The binder covers a patch of beta strands and neighboring loops on a FimD/PapC C-terminal domain-containing protein from Providencia. This surface mixes aromatic and aliphatic side chains with glycines, small polar residues and an arginine.

The target sequence, possibly one domain of the protein: MPTKGAIVLANFQAKRGARVLLKLEHANKPIAFGTQVSVIENEKHVTGGIVANGGEVYLSGVPEKSVIIVKWGNNHNQQCKVPLLLSLKNEKIQIIERTCE

The starting design, a helical minibinder of 91 residues: QSLEEIIEALIEALKNGKLTEKIFKKYAKKLSKHGGEASKYFKELYDKLDFDDKIELLFGLFNYLTLIRAGYSPSEALKNLKNFIKKIASQ

Backbone model:
């Protein structure tokens, strides 16, 4: 059985990253309800979410530097990206508004 | 009170910086009485998770409900939730 200390260490490593409420717009409109969002760090998918009402998506485990990718289709013009730089010192949810281009 | 209303209340408390262990426990009791597969996973895992992992589970449940409301099939939404839970358990 894994020890309590080993489980706690793994949880600390997995909990690195910010909790973010990201409010997303594209072409002056909120990103559509149900749109998938991916968080990419160094070309790797690290976390993601689904857009709710008002272009809002709740993300956890967001690294200090990432690119947010939003896709609503397979065509080149059916996606947009958001470079994101944020502080990991804040333990509270960070509310961030961005235009996705 | 519907499952959606319970999850949205917890999200609102989190957004306002007011989600405490006491508030979470109050709504967790309501969730444990609710039917459905998503509620079953919450009930089985809640007491095993620390507070931060409970927040992670809340995000997973919210994404699950968002997928259902967006018109994804229940099986697709549950698959997403199960993958999210595996990620929490493996961390």
């Amino acid at each position: 059985m894994p020890t309590k200390g080993a489980i706690v260490l793994a949880n600390f490593q997995a909990k690195r990253g910010a909790r973010v409420l990201l409010k997303l717009e594209h072409a002056n409109k909120p990103i559509a309800f149900g749109t998938q969002v991916s968080v990419i760090e160094n070309e790797k998918h690290v976390t993601g979410g689904i857009v709710a009402n008002g272009g809002e998506v709740y993300l956890s485990g967001v690294p200090e530097k990432s690119v947010i990718i939003v896709k609503w289709g397979n065509n080149h013009n059916q996606q947009c990206k958001v470079p994101l730089l944020l502080s990991l010192k804040n333990e509270k949810i960070q509310i961030i508004e961005r235009t996705c281009e | 009170q519907s499952l959606e209303e319970i999850i949205e209340a917890l999200i609102e408390a989190l957004k306002n910086g007011k989600l405490t262990e006491k508030i979470f426990k109050k709504y967790a009791k309501k969730l444990s009485k609710h039917g459905g597969e998503a509620s079953k996973y919450f009930k089985e895992l809640y007491d095993k998770l620390d507070f931060d992992d409970k927040i992670e589970l809340l995000f997973g449940l919210f994404n699950y409900l968002t997928l259902i409301r967006a018109g994804y099939s229940p099986s697709e939404a549950l698959k997403n939730l199960k993958n999210f839970i595996k990620k929490i358990a493996s961390q």

Initially, the binder's helix 4 runs across the target from Arg19, past Tyr58, to Ile50 and Phe33, while helix 1 meets target Leu21 and Tyr58. Every structure and effect here is predicted, and none comes from a binding measurement. Each round mutates the best design so far, called the parent.

What does changing binder lysine 87 to arginine do? The mutation is predicted to be neutral, and the parent stays. Lys87, in helix 5, has no lasting contact with the target. Arginine keeps the positive charge and only grazes target Arg16, Val46, Thr47, Ser60 and Gly61, apparently too lightly to matter.

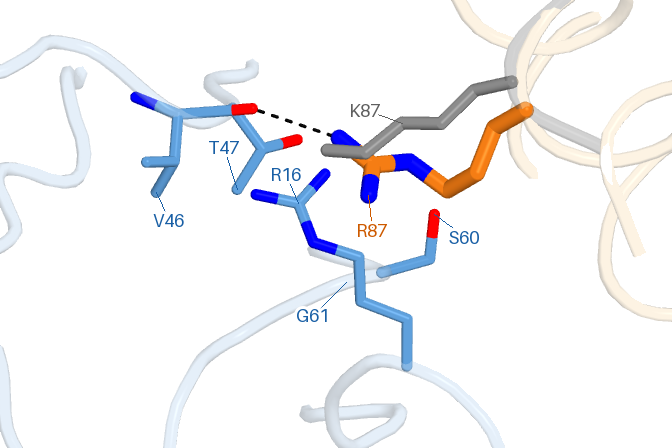
Lysine 87 to arginine, the old binder overlaid on the new pose, with the old side chain gray, the new one orange, and target Arg16, Val46, Thr47, Ser60 and Gly61 blue. The close-ups each come from a single predicted structure, whose polar contacts are dashed; only those that persist from model to model count as bonds in the text.

How does the binder fare with glutamate 56 to leucine? The calculation strongly disfavors it. Glu56, in helix 4, forms a hydrogen bond with target Ser60, whereas the leucine variant cannot be placed reliably on the target. Leucine has no oxygen to accept that bond, a likely reason for the loss.

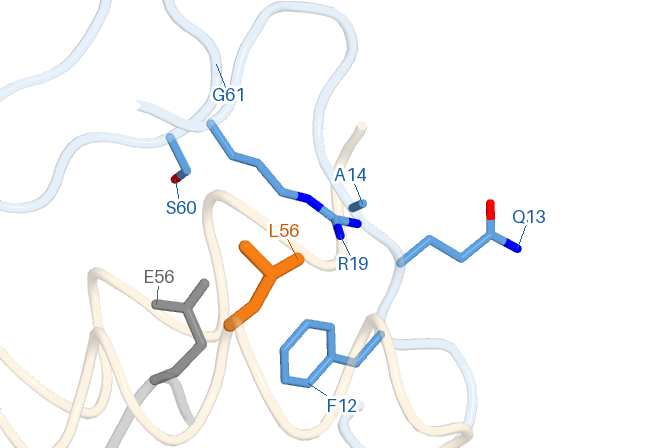
Glutamate 56 to leucine, with target Phe12, Gln13, Ala14, Arg19, Ser60 and Gly61.

What follows from mutating binder phenylalanine 59 to alanine? The variant underperforms in silico. From helix 4, the ring lies against target Arg19, Tyr58, Leu59 and Ser60. A methyl group probably cannot span those residues, and the binder's position becomes uncertain.

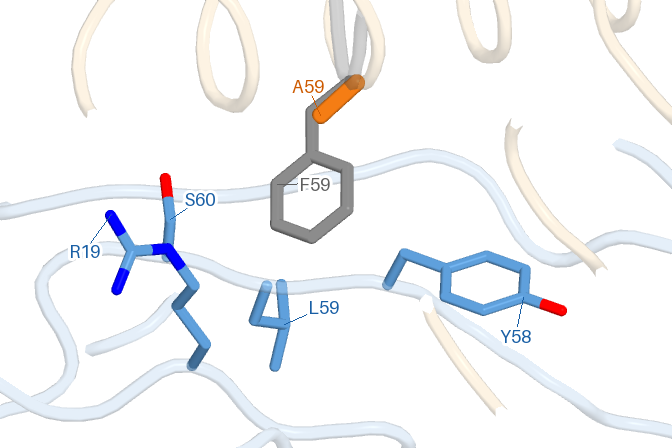
Phenylalanine 59 to alanine, overlaid on the earlier pose, with target Arg19, Tyr58, Leu59 and Ser60.

What if the binder's helix 5 takes both asparagine 80 to tyrosine and lysine 87 to arginine? The pair is predicted to be beneficial and gives a new parent. Neither original residue contacts the target consistently. Now Tyr80 rests against target Leu9 and Phe12, while Arg87 meets target Phe12 and Gln13 and hydrogen-bonds to Ser60. Since arginine alone is neutral, the tyrosine's broad ring plausibly matters, either by itself or by helping the arginine settle.

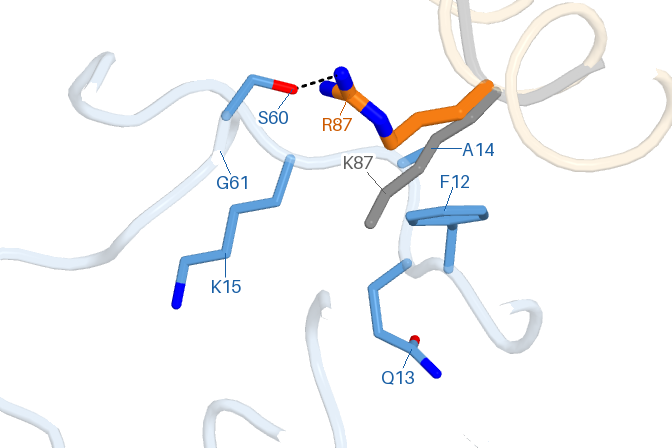
Lysine 87 to arginine, the old binder overlaid on the new pose, with target Phe12, Gln13, Ala14, Lys15, Ser60 and Gly61.

In the binder's helix 1, what comes of leucine 14 to tyrosine? The result is a predicted loss. Leucine only brushes target Ile93, and tyrosine makes fuller contact. Binder Phe59 and Phe84 also gain contacts, but Ile11 and Lys15 leave target Tyr58, and binder Asp52 loses a backbone hydrogen bond to target Arg19. Accommodating the larger ring may cost more than it returns.

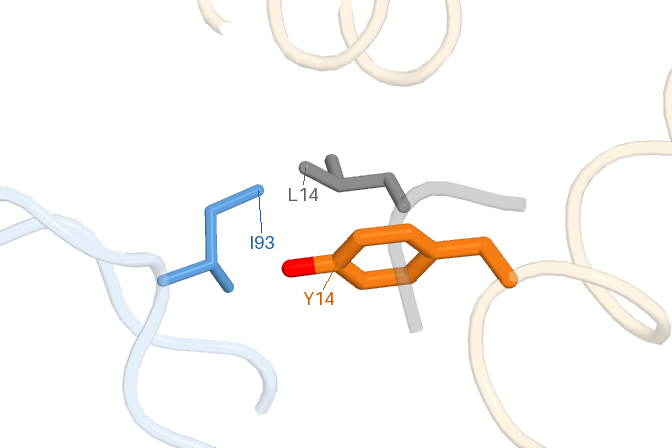
Leucine 14 to tyrosine, with target Ile93.

How does the design respond to binder tyrosine 80 to glycine? This is predicted to be highly deleterious. Glycine removes the side chain that covers target Leu9 and Phe12, and no dependable binding mode emerges. That supports a role for the ring, although glycine may also loosen helix 5.

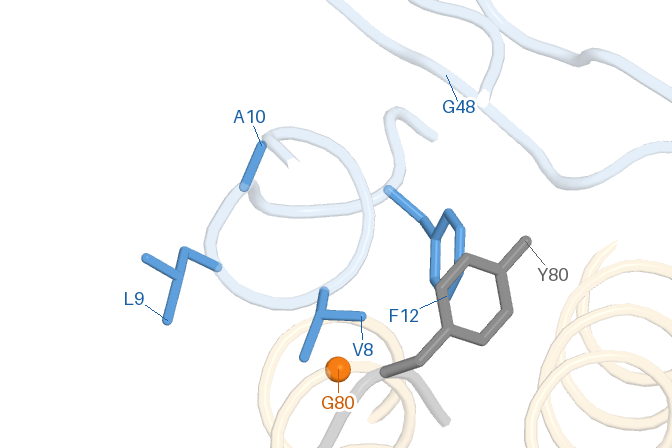
Tyrosine 80 to glycine, with target Val8, Leu9, Ala10, Phe12 and Gly48.

Near the end of the binder's helix 4, what does alanine 70 to isoleucine bring? It brings a large predicted loss. Alanine sits against target Phe33, and isoleucine reaches Gly34 as well, but the binder shifts and its Tyr72 loses a hydrogen bond to target Gln36. The surfaces seem to approach too closely here for a branched side chain.

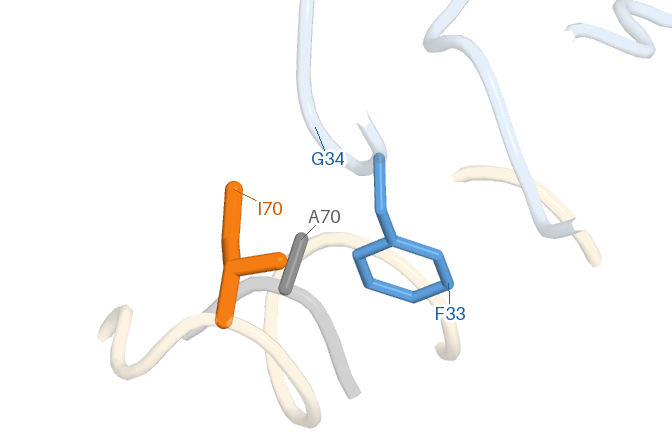
Alanine 70 to isoleucine, with target Phe33 and Gly34.

What happens when binder lysine 15 to glycine accompanies asparagine 63 to tryptophan? Together they are heavily disfavored by the calculation. In the parent, Lys15 of helix 1 touches target Leu21 and Tyr58 and forms a salt bridge with the target's Glu56. Binder Asn63, in helix 4, touches target Ile50 and hydrogen-bonds to the backbone of Tyr58. The variant has no clear placement. Lost polar contacts or added bulk could be responsible, and this round cannot separate the mutations.

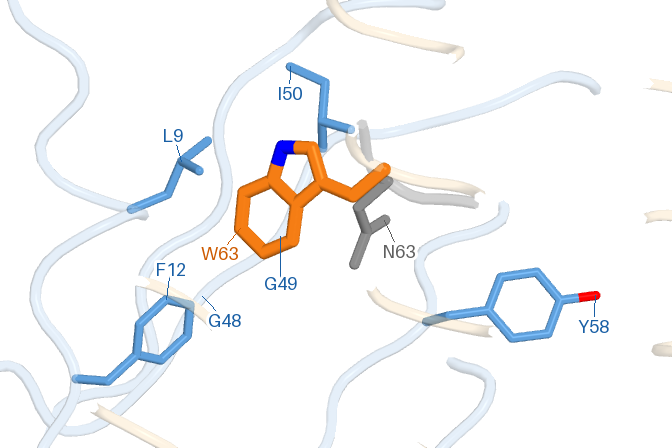
Asparagine 63 to tryptophan, overlaid on the earlier pose, with target Leu9, Phe12, Gly48, Gly49, Ile50 and Tyr58.

How does binder phenylalanine 59 to glutamine compare with the parent? It underperforms badly in silico. The parent's ring contacts target Arg19, Tyr58, Leu59 and Ile93, while the variant's pose is unresolved. A flexible, polar amide is probably a poor match for this largely nonpolar contact.

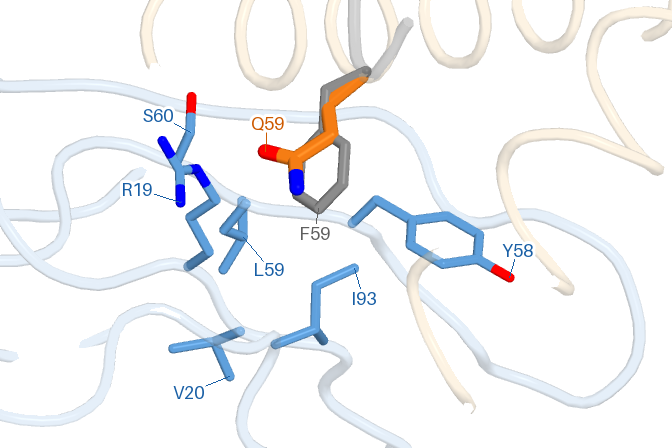
Phenylalanine 59 to glutamine, with target Arg19, Val20, Tyr58, Leu59, Ser60 and Ile93.

What is the effect of binder arginine 87 to asparagine? The calculation favors it, and it is carried forward with Tyr80. Arginine's contacts with target Phe12, Gln13 and Ser60 disappear, and asparagine makes no persistent replacements. The binder moves, bringing its Asn63 against target Gly49. Meanwhile binder Lys15 leaves target Tyr58, binder Phe59 leaves target Ile93, and binder Glu56 loses a salt bridge to target Arg19. These contacts do not readily explain the predicted gain.

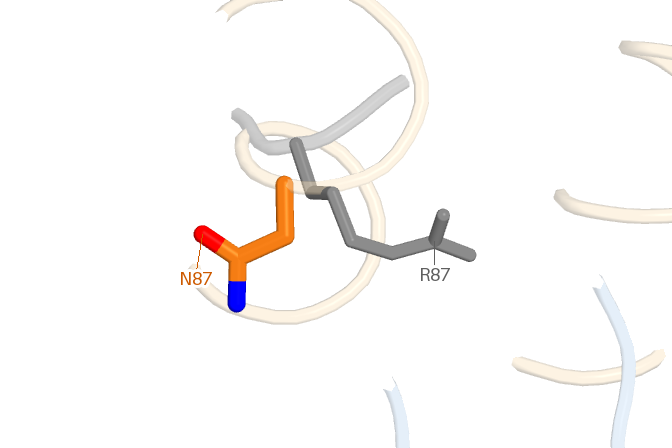
Arginine 87 to asparagine, the old binder overlaid on the new pose, with no target residue near enough to draw.

Where does binder phenylalanine 59 to methionine lead? A steep predicted loss follows. Methionine retains the ring's contacts with target Tyr58, Leu59 and Ser60 and adds Arg19. Elsewhere, binder Glu56 regains its salt bridge and Tyr80 reaches target Leu9, while binder Asn63 leaves target Gly49. The contacts alone give no clear cause, but a flat, rigid ring may fit better than a flexible hydrophobic chain.

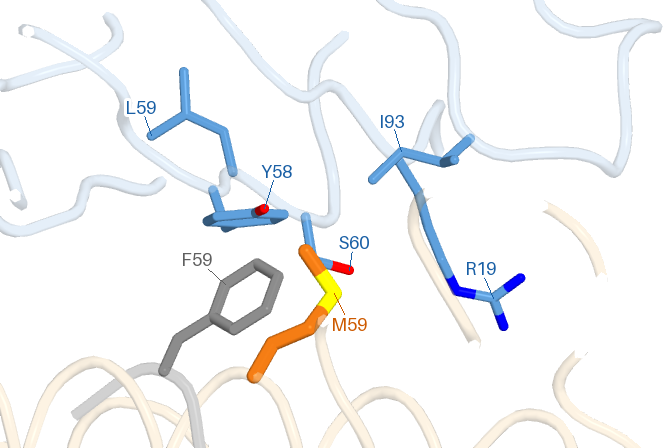
Phenylalanine 59 to methionine, with target Arg19, Tyr58, Leu59, Ser60 and Ile93.

Early in the binder's helix 4, what about aspartate 53 to leucine? The mutation is predicted to be very deleterious. Asp53 has no stable target partner in this parent, whereas leucine engages target Phe12, Gln13 and Ala14. The pose changes, with binder Glu56 pairing with target Arg19 and binder Gln91 hydrogen-bonding to the backbone of target Val46. The new hydrophobic contact may draw the binder into a poorer overall fit.

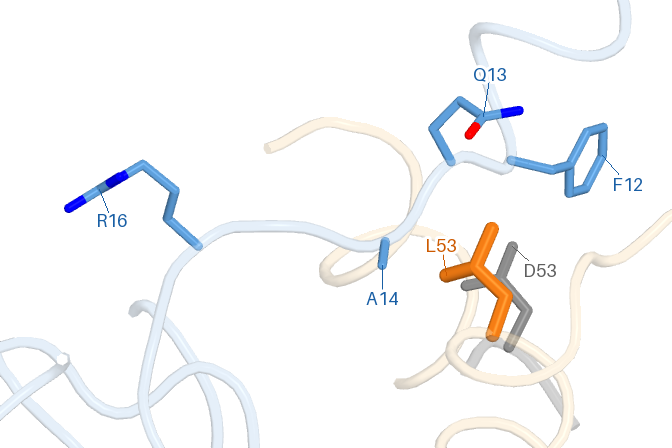
Aspartate 53 to leucine, with target Phe12, Gln13, Ala14 and Arg16.

How do phenylalanine 62 to tyrosine and threonine 66 to serine act together in the binder's helix 4? They underperform by a wide margin in silico. Residue 62 keeps target Ala52 but trades Tyr58 for a hydrogen bond to Asn53. Residue 66, lacking its methyl group, keeps target Phe33 but loses Ile50 and Ala52. The binder repositions, gaining polar interactions while its Ile11, Ile55 and Phe59 lose packing. Polar bonds seem not to repay the lost nonpolar contact, though neither mutation can be blamed individually.

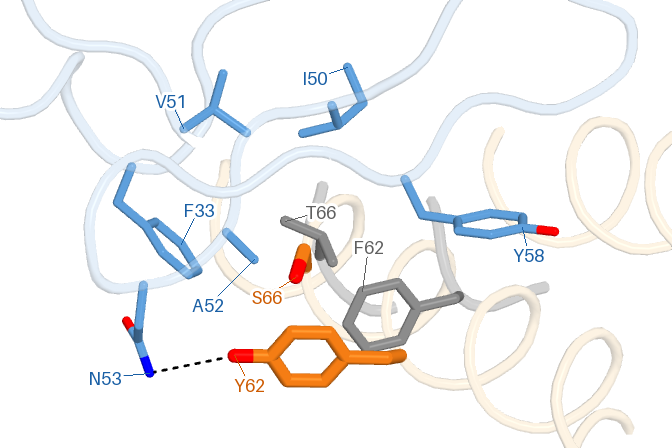
Phenylalanine 62 to tyrosine and threonine 66 to serine, with target Phe33, Ile50, Val51, Ala52, Asn53 and Tyr58.

What does the calculation make of binder asparagine 63 to isoleucine? The mutation is sharply disfavored. Asn63 now lies against target Gly49 and Ile50 and hydrogen-bonds to the Ile50 backbone. With isoleucine, the complex has no convincing arrangement. The exposed backbone probably needs a polar partner, which a hydrocarbon cannot supply.

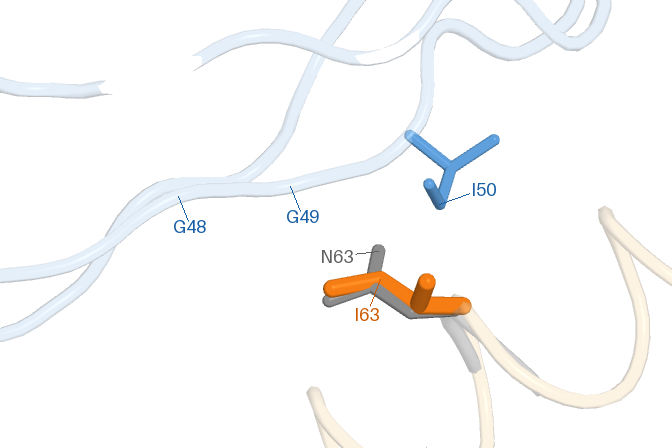
Asparagine 63 to isoleucine, overlaid on the earlier pose, with target Gly48, Gly49 and Ile50.

In the binder's loop after helix 4, what results from tyrosine 72 to phenylalanine? The predicted loss is large. Tyrosine skims target Gly34 and Gln36, while phenylalanine lies against target Lys4 instead. The hydroxyl may help position the ring, but such light contacts do not account for the size of the effect.

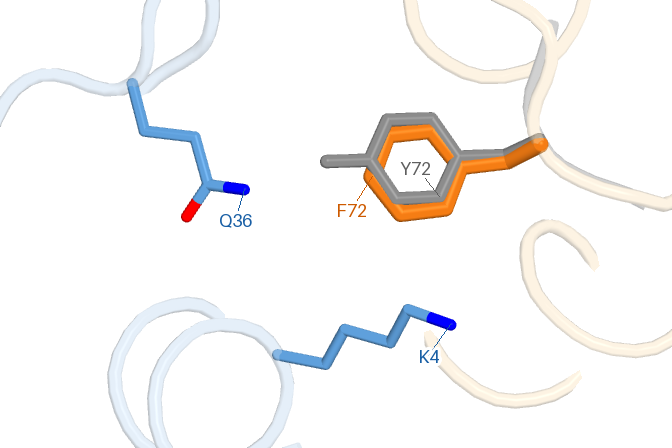
Tyrosine 72 to phenylalanine, the old binder overlaid on the new pose, with target Lys4 and Gln36.

How does isoleucine 11 to leucine play out in the binder's helix 1? The variant outperforms the parent in silico and replaces it. Both side chains rest on target Tyr58, so no new partner explains the difference. Leucine branches farther from the backbone, which may suit the helix or the fit against the ring.

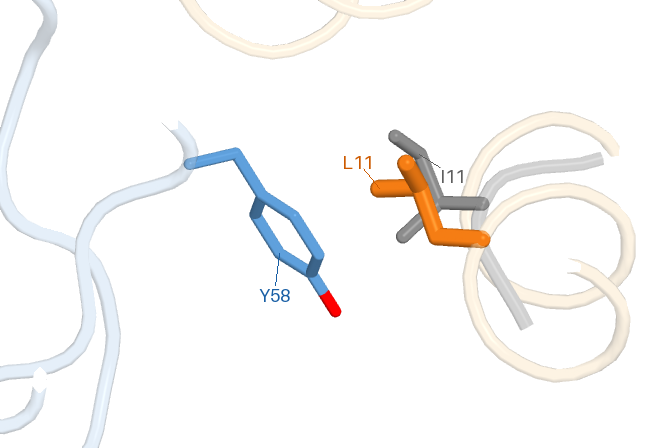
Isoleucine 11 to leucine, with target Tyr58.

With Leu11 in the binder, what does phenylalanine 59 to methionine do? It is again predicted to be strongly deleterious. Phenylalanine covers target Tyr58, Leu59 and Ser60, whereas methionine here meets Arg19 and Tyr58. Losses with alanine, glutamine and methionine together suggest that the site prefers the aromatic ring's shape.

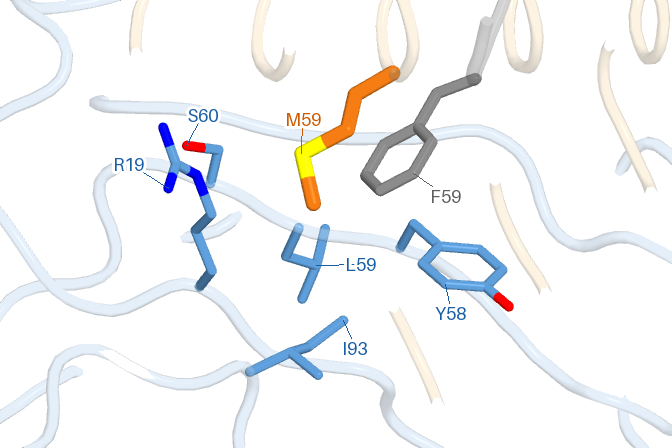
Phenylalanine 59 to methionine, with target Arg19, Tyr58, Leu59, Ser60 and Ile93.

What comes of binder tyrosine 80 to isoleucine? The calculation disfavors it heavily. In this parent, Tyr80 leans on target Ile50 and hydrogen-bonds to the backbone of Gly49. Isoleucine contacts target Leu9 instead, and binder Asn63 loses its bond to the backbone of target Ile50. Like glycine, isoleucine lacks the ring and hydroxyl that appear to suit this strand.

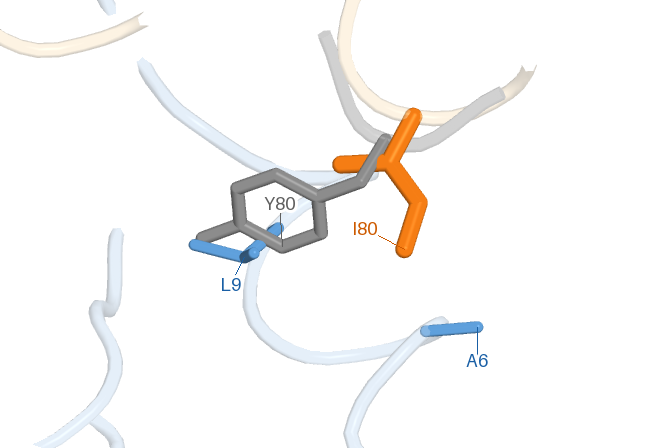
Tyrosine 80 to isoleucine, the old binder overlaid on the new pose, with target Ala6 and Leu9.

How does the binder respond to glutamate 56 to phenylalanine? It suffers a major predicted loss. Glutamate hydrogen-bonds to target Ser60, and with phenylalanine the binder's placement is unreliable. As with leucine, the likely problem is a nonpolar group where the target offers a polar partner.

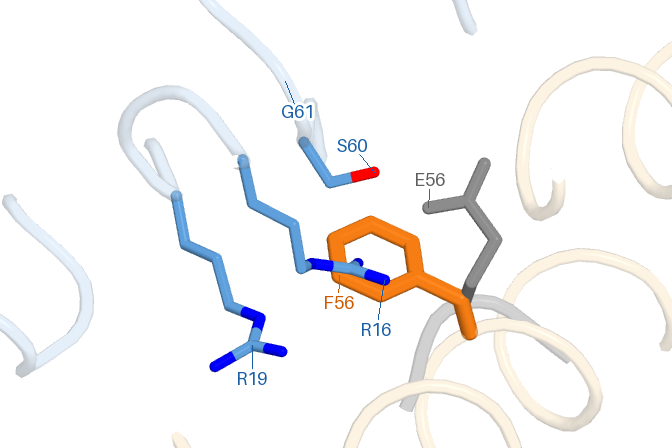
Glutamate 56 to phenylalanine, overlaid on the earlier pose, with target Arg16, Arg19, Ser60 and Gly61.

The best design overall carries isoleucine 11 to leucine, asparagine 80 to tyrosine and lysine 87 to asparagine. It far outperforms the start in silico, and its interface is predicted with confidence.

Its sequence: QSLEEIIEALLEALKNGKLTEKIFKKYAKKLSKHGGEASKYFKELYDKLDFDDKIELLFGLFNYLTLIRAGYSPSEALKYLKNFIKNIASQ

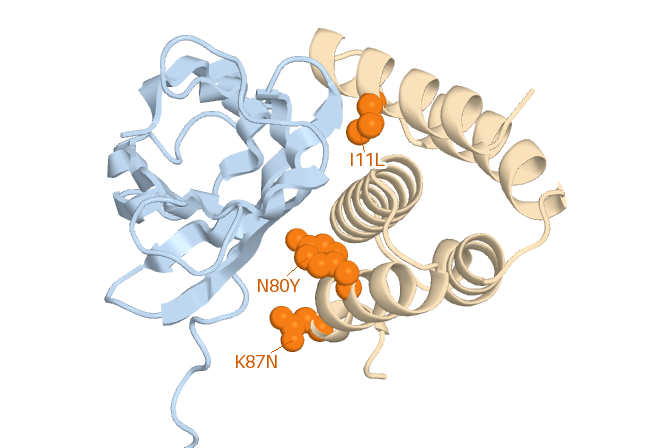
The final complex, with the target pale blue, the binder pale orange and side chains that differ from the start as orange spheres.

Against this target, the predictions favor a closely fitted, mostly nonpolar face on helix 4. Binder Phe59 covers target Tyr58, Leu59 and Ser60 and is preferred to every replacement tried. Binder Phe62 and Leu11 also meet target Tyr58, with leucine favored over isoleucine at 11. Binder Thr66, Leu67 and a small Ala70 cover the area around target Ile50 and Phe33, although positions 62 and 66 are tested only together and 67 is untested.

The predictions also favor well-placed hydrogen bonds: binder Glu56 to target Ser60, and binder Asn63 and Tyr80 to the target backbone at Ile50 and Gly49, respectively. At the binder's margins, they prefer tyrosine to phenylalanine at 72 and asparagine to arginine at 87, for unclear reasons. They argue against nonpolar replacements at binder positions 53, 56 and 63, extra bulk at 14 and 70, and removing the ring at 59 or 80, even when the substitute reaches new target residues.